Shaping a nanobody against an archaeal cyclic nucleotide-binding domain-containing protein

Our target is a protein from Nitrososphaerota, annotated as containing a cyclic nucleotide-binding domain, and what we have here may be just one domain of it. The site is a patch of strands and their neighbouring loops, where hydrophobic side chains lie beside charged ones and some backbone is open to hydrogen bonding.

Here is the target: MGEIGEVMHLARSGRLIVKLSSEARPGEILVDASGKRVGKIAELIGPVKAPYASVIPMTDRTAKLVGAKVFSAGMAKPARRQRR

And here is the starting binder, a nanobody: QVQLQESGGGLVQAGGSLRLSCAASGQGFSSLNTGWFRQAPGKEREFVALITVSIGFAYYADSVQGRFTISRDNAETTVYLQMNSLKPEDTAVYYCAAMEGPYWDSYSDFDYWGQGTQVTVSS

In silico complex, binder last:
């Protein structure tokens, strides 16, 4: 289970915004440190060298996730990787 | 076609504040991600801040995080940069820039640019 990044905040749209620390792709399923589902990456945002991900939540407890590290489940590989 | 025009630049003492405006004209601005770059003499143009159109997410260069705030008018024709706690190293020409899509490699990915407005911060 590889660390992907950290949840920075909950956008007003309901999306989780994750600051990425390693390579990630749209469609990737994210989990928290205990292995519970967090959400699915919808798109990459920002500069290629310091990207963020917009994440569609798969949990009702999104506010508790702010500040949490997130990890790849490794189960779904995005078909639409942003050129990496 | 979108045209961008900055205003609000000027001379300010260190610790002071300025608010820059980027007024847009033309069709399509409501679908663009808009932000600010700056360029000091002898340096490359660098990213300052951007606000996304789809989800309203704003993000900033590390050097201005916590001091600058980007926002978008409800009429969606103007983007603002509120600059607080200004430092001499913030002195630069500030450019409004816009692009489709929220993911970019360099300033060359931005399709629309204003002419720039000078900000000078004296010590």
């Amino acid at each position: 289970m590889g660390e992907i990044g950290e949840v920075m905040h909950l956008a007003r749209s309901g999306r989780l915004i994750v600051k990425l620390s390693s390579e990630a792709r749209p469609g990737e399923i994210l989990v928290d440190a205990s292995g519970k589902r967090v959400g699915k990456i919808a798109e990459l945002i920002g500069p290629v060298k310091a990207p963020y991900a917009s994440v569609i939540p798969m949990t009702d407890r999104t506010a508790k996730l702010v500040g949490a590290k997130v990890f790849s489940a490794g189960m779904a590989k995005p078909a639409r990787r942003q050129r990496r | 076609q979108v045209q961008l025009q900055e205003s609000g630049g000027g001379l300010v003492q260190a610790g002071g504040s300025l608010r820059l405006s980027c007024a847009a004209s033309g069709q399509g601005f409501s679908s663009l991600n808009t932000g600010w770059f700056r360029q000091a003499p002898g340096k490359e143009r660098e990213f300052v801040a951007l606000i996304t159109v789809s989800i309203g997410f704003a993000y900033y260069a590390d050097s201005v995080q916590g001091r600058f705030t980007i926002s978008r008018d409800n009429a969606e024709t103007t983007v603002y940069l509120q600059m607080n706690s200004l430092k001499p190293e913030d002195t630069a020409v500030y450019y409004c820039a816009a692009m489709e899509g929220p993911y970019w490699d360099s300033y060359s990915d931005f399709d629309y640019w204003g002419q720039g407005t000078q900000v000078t911060v004296s010590s």

We number each chain straight through, without an antibody numbering scheme. Every structure here, and every rise or fall in binding, comes from computation, and no experiment has checked any of it.

At the start, two binder loops make the contacts. In CDR2, I55 rests against the target's S13, F57 spreads over H9, I17, I45 and Y52, and Y59 covers I45, G46, P47 and Y52. In CDR3, P102, Y103 and W104 follow the target from L44 to V48, with backbone hydrogen bonds to G46 and V48. Edits always refer to the binder, and each candidate is built on the running best and compared with it.

We begin with P102Y, in CDR3, and computed binding goes down. The proline sits against the target's I45 and shares a backbone hydrogen bond with G46. With tyrosine, the nanobody has no reliable placement on the target. A large ring may simply not fit where the two backbones come so close. We keep the starting design.

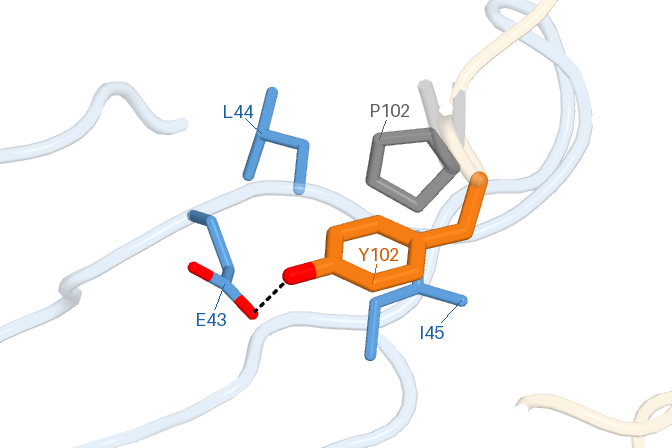
P102Y near the target's E43, L44 and I45, with the old side chain in gray, the new one in orange and the target's residues in blue. These views use one predicted model apiece and draw its polar contacts as dashes; the text goes by what most predictions agree on, which may be fewer bonds.

Next come T34S in CDR1 and Y59V in CDR2, and the modelled interface improves. Position 34 has no steady contact with the target either way. At 59, the valine keeps only G46 from the tyrosine's broad footprint. Around it, the binder's T52 gains the target's I45 and I55 gains R15, while Y103 loses I45. Perhaps the smaller side chain lets CDR2 settle differently, though we cannot divide the credit between the edits. Both go into the new running best.

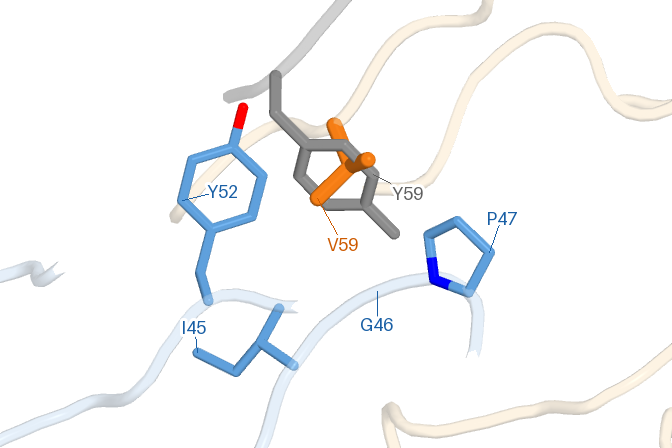
Y59V with the target's I45, G46, P47 and Y52.

The pair P102I and Y103M, both in CDR3, is expected to hurt badly. The proline's contacts with the target's I45 and G46 and the tyrosine's with L44 and V48 give way to a complex too uncertain to read. We have put a branched side chain by the paired backbones and a flexible one in place of a flat ring, and either could be responsible.

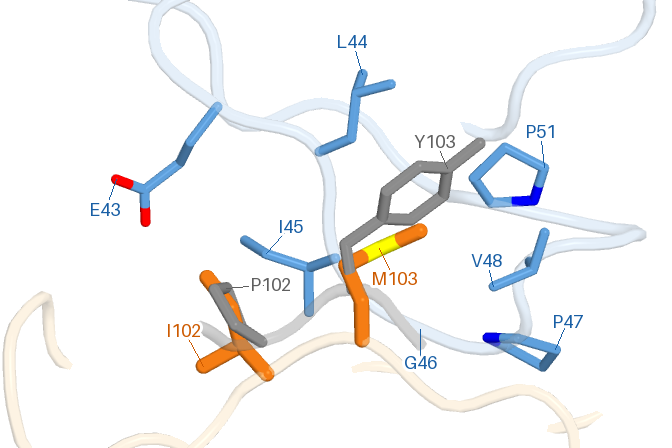
P102I and Y103M beside the target's E43 to V48 and P51.

With V59T and Y103F, computed binding drops steeply. These look like gentle edits: valine, against the target's G46, becomes a polar residue of similar shape, and tyrosine, against L44 and V48, loses only its hydroxyl. Yet no dependable binding position emerges. The old contacts do not tell us why.

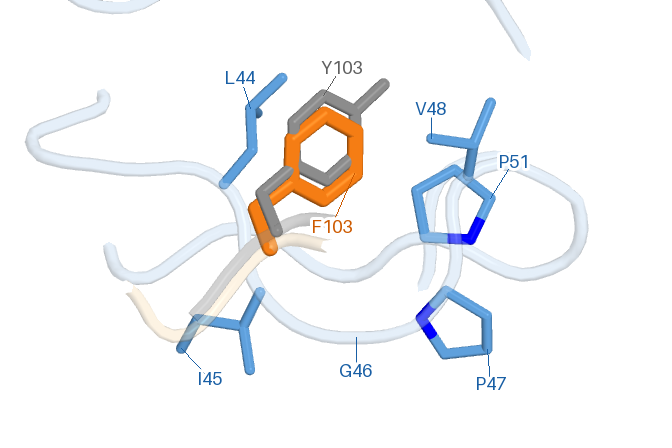
Y103F beside the target's L44 to V48 and P51.

Now take I55L in CDR2 with W104Y in CDR3, a candidate that scores below the running best. Tyrosine keeps the tryptophan's backbone bonds to the target's G46 and V48, and its contact with G46 and P47. Leucine, however, only grazes R15, where isoleucine lay against both S13 and R15. The nanobody shifts: its F57 trades H9 and Y52 for A11 and R15, its framework F47 meets P47, and its S54 loses a hydrogen bond to E43. The visible losses are in CDR2, but either edit could cause the shift.

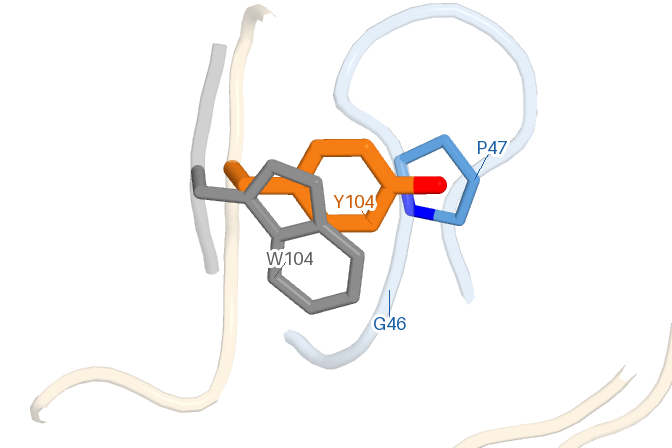
W104Y with the target's G46 and P47.

When we combine Y103L and D105F in CDR3, the modelled interface deteriorates severely. Beforehand, the tyrosine lies on the target's L44 and V48 and the aspartate just brushes V48. Afterwards, there is no trustworthy arrangement to inspect. Swapping a charge for a ring next to a valine sounds reasonable, but this pair is not tolerated in the model.

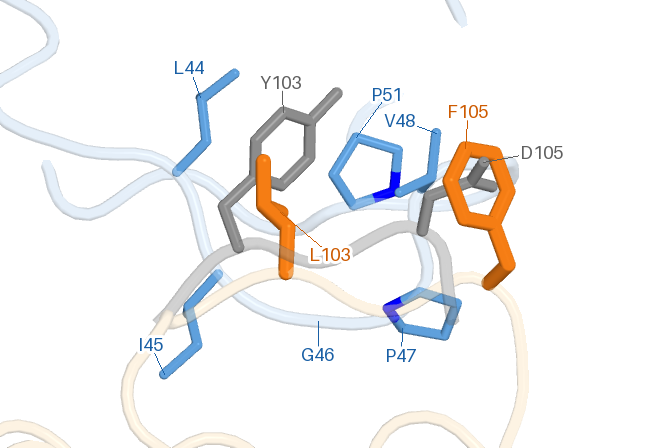
Y103L and D105F beside the target's L44 to V48 and P51.

Y103I, on its own, scores far below the running best. The tyrosine's contact with the target's L44 and V48 is replaced by nothing we can place with confidence. Since this edit stands alone, we can infer that being hydrophobic is not enough at 103. The tyrosine's reach, shape or hydroxyl probably matters.

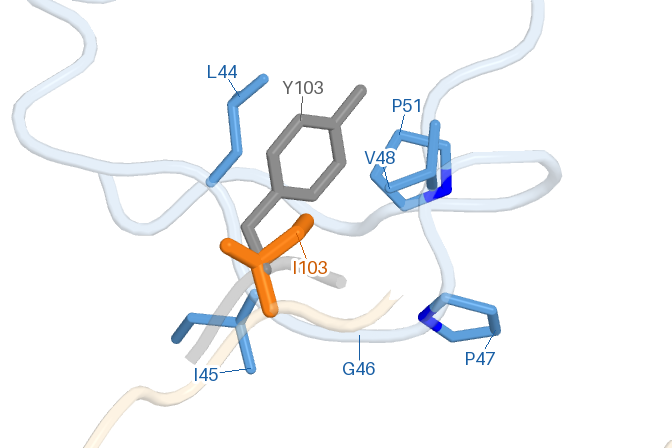
Y103I beside the target's L44 to V48 and P51.

For I55D together with Y103W, computed binding falls sharply. Aspartate might in principle pair with the target's R15, but it removes the hydrocarbon that lay against S13 and R15. Tryptophan offers L44 and V48 a bulkier ring. The model finds no convincing way to dock the result, so we cannot say which edit costs more.

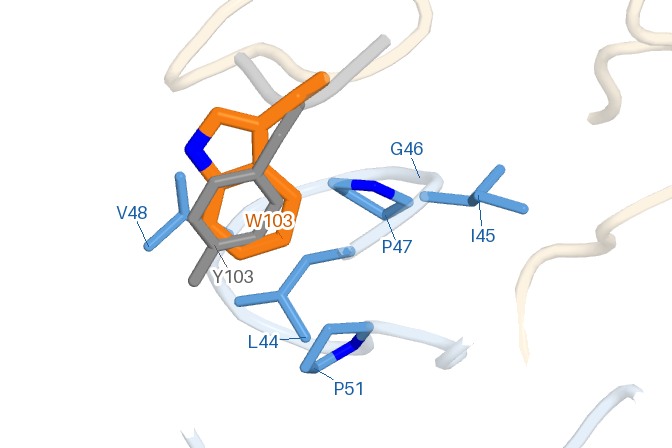
Y103W beside the target's L44 to V48 and P51.

Then we have S54K in CDR2 with W104Y, which is expected to hurt. The serine hydrogen-bonds to the target's E43, and the tryptophan sits over G46 and P47. You might picture lysine making a salt bridge to that glutamate, but it is much longer than serine, and this candidate settles into no clear position. The running best stays as it is.

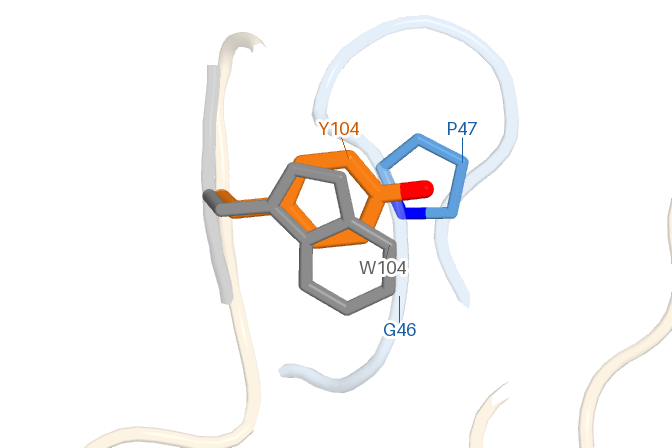
W104Y beside the target's G46 and P47.

With the single edit W104F, computed binding goes up. Phenylalanine keeps the backbone bonds to the target's G46 and V48 and still lies on G46 and P47, so the contacts do not explain the gain. Aromatic faces generally sit well on glycine and proline, and a compact, wholly nonpolar ring may fit more neatly here. We carry W104F forward.

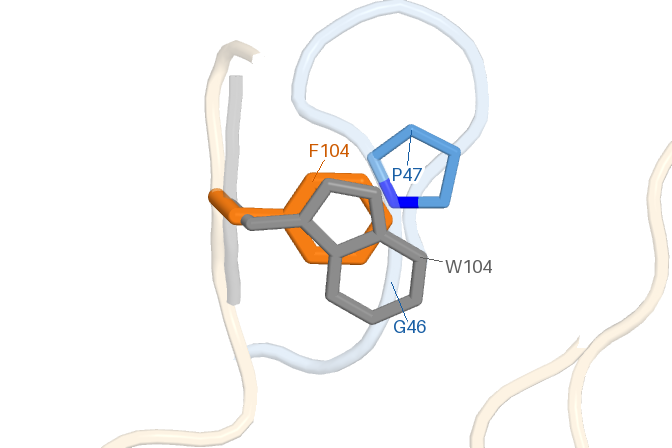
W104F with the target's G46 and P47.

Next we try F57G in CDR2 with P102A in CDR3, and the modelled interface improves greatly. Alanine preserves the proline's contact with the target's I45 and its backbone bond to G46. Glycine gives up the ring that covered H9, I17, I45 and Y52, and only skims H9, A11 and I17.

But look at the binder's I55. It exchanges its packing against S13 for hydrogen bonds, including one from backbone to backbone, and gains contact with E43. Meanwhile the binder's T52 leaves I45 and its S54 loses the bond to E43. Removing the ring plausibly lets CDR2 bring its backbone up to the target, although neither edit is tested alone. Both join the running best.

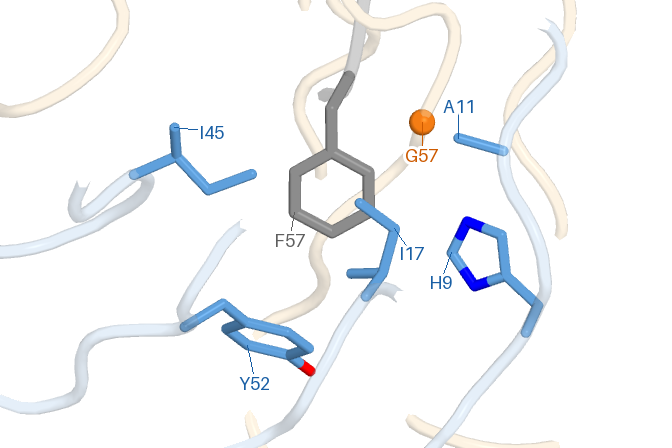
F57G with the target's H9, A11, I17, I45 and Y52.

A102L with F104L scores far below this new running best. These CDR3 positions supply the backbone bonds to the target's G46 and V48, and with leucine at both the docking becomes unreliable. Added bulk beside I45 could be the trouble, as could the loss of a flat ring over P47.

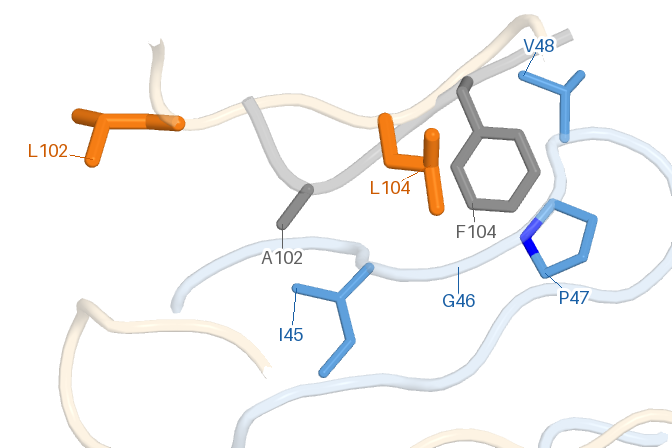
A102L and F104L, laid onto the earlier design's pose, with the target's I45, G46, P47 and V48.

Pairing T52E in CDR2 with A102I is expected to hurt a great deal. Locally, little changes: glutamate has only the threonine's glancing contact with the target's R12, with no salt bridge, and isoleucine keeps the alanine's contacts with I45 and G46. Further along, the binder's G56 loses the backbone bond to R12 that it has in the running best, and I55 leaves E43 and leans on S13 again. That suggests a less well seated CDR2, through either edit.

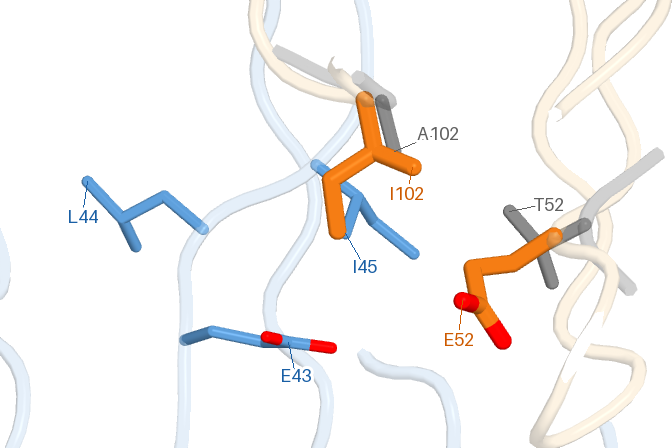
T52E and A102I, with the target's E43, L44 and I45 drawn.

Under G57K and F104V, the modelled interface deteriorates drastically. A long, charged side chain arrives where glycine skimmed the target's H9, A11 and I17, and a short one replaces the ring over G46 and P47. No credible complex results. Crowding in CDR2 and lost cover in CDR3 are both possible reasons.

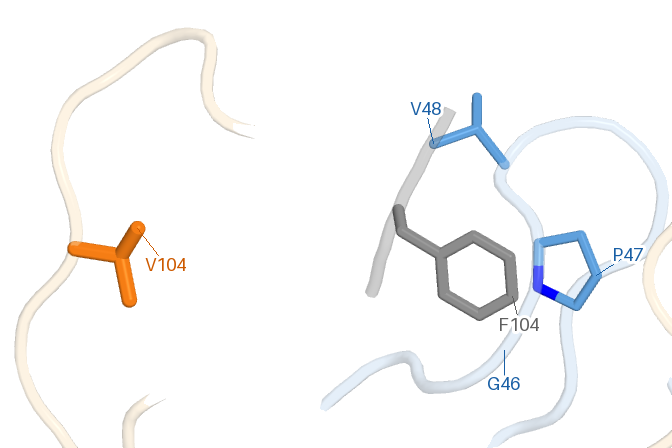
F104V, laid onto the earlier design's pose, with the target's G46, P47 and V48.

F104S alone sends computed binding far down. The nanobody moves to a different position, where the serine only flicks past the target's K77. Notice that the bonds to G46 and V48 vanish, although serine has the same backbone atoms to offer. The ring seems to be what holds that backbone in place.

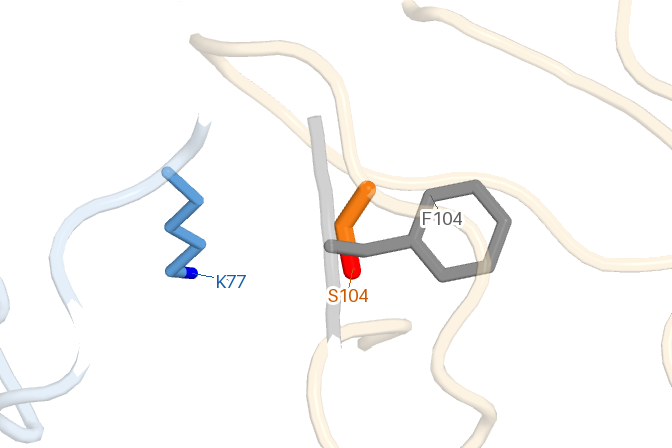
F104S near the target's K77, with the old binder laid onto the new pose.

F104Y adds just a hydroxyl, and it scores far below the running best. Tyrosine keeps the bonds to the target's G46 and V48 and the contact with G46 and P47, while over in CDR2 the binder's G56 loses its backbone bond to R12. The hydroxyl may nudge the whole nanobody, but the local contacts do not account for so large a drop.

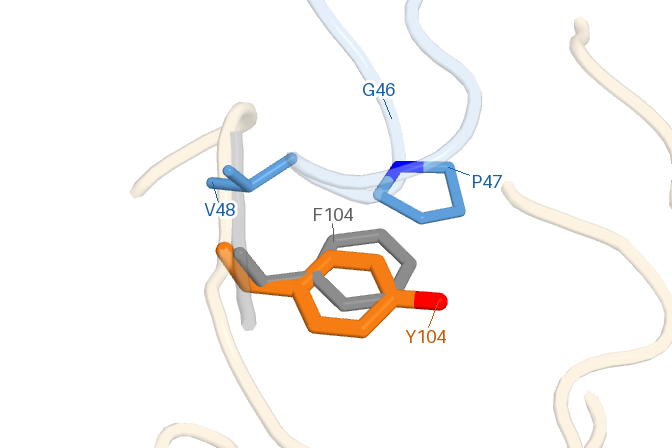
F104Y with the target's G46, P47 and V48.

So the overall best carries T34S, F57G, Y59V, P102A and W104F. It is predicted to bind far better than the start, and its interface is modelled with confidence.

Here is its sequence: QVQLQESGGGLVQAGGSLRLSCAASGQGFSSLNSGWFRQAPGKEREFVALITVSIGGAVYADSVQGRFTISRDNAETTVYLQMNSLKPEDTAVYYCAAMEGAYFDSYSDFDYWGQGTQVTVSS

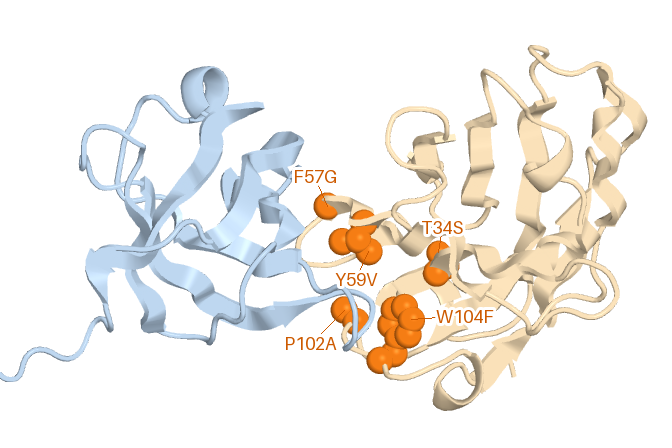
The whole final complex, with the target in pale blue, the binder in pale orange and the side chains that differ from the start as orange spheres.

What, then, does this target want? The predictions favor a CDR3 whose backbone pairs with the target's G46 and V48. That goes with a small residue at 102 beside I45, tyrosine at 103 across L44, I45 and V48, and a nonpolar aromatic ring at 104 over G46 and P47, with phenylalanine ahead of tryptophan.

In CDR2, they favor a close approach by the backbone, with the binder's V53 and G56 bonding to the target's R12, I55 to S13, and A58 to H9. This comes with glycine at 57, isoleucine at 55 against R15 and E43, and valine at 59 against I45 and Y52. The framework contributes too, though we never vary it: F47 rests on the target's P47, Y60 and Q65 hydrogen-bond to Y52, Q65 touches M8, and D62 forms a salt bridge with K19.

The predictions argue against bulk at 102, against replacing the tyrosine at 103, and against tyrosine or a non-aromatic residue at 104. Candidates with a new charge in CDR2 also fare poorly. Many of these warnings, including all those about charge, come from paired edits, so the firmest are the ones tested alone: P102Y, Y103I, F104S and F104Y.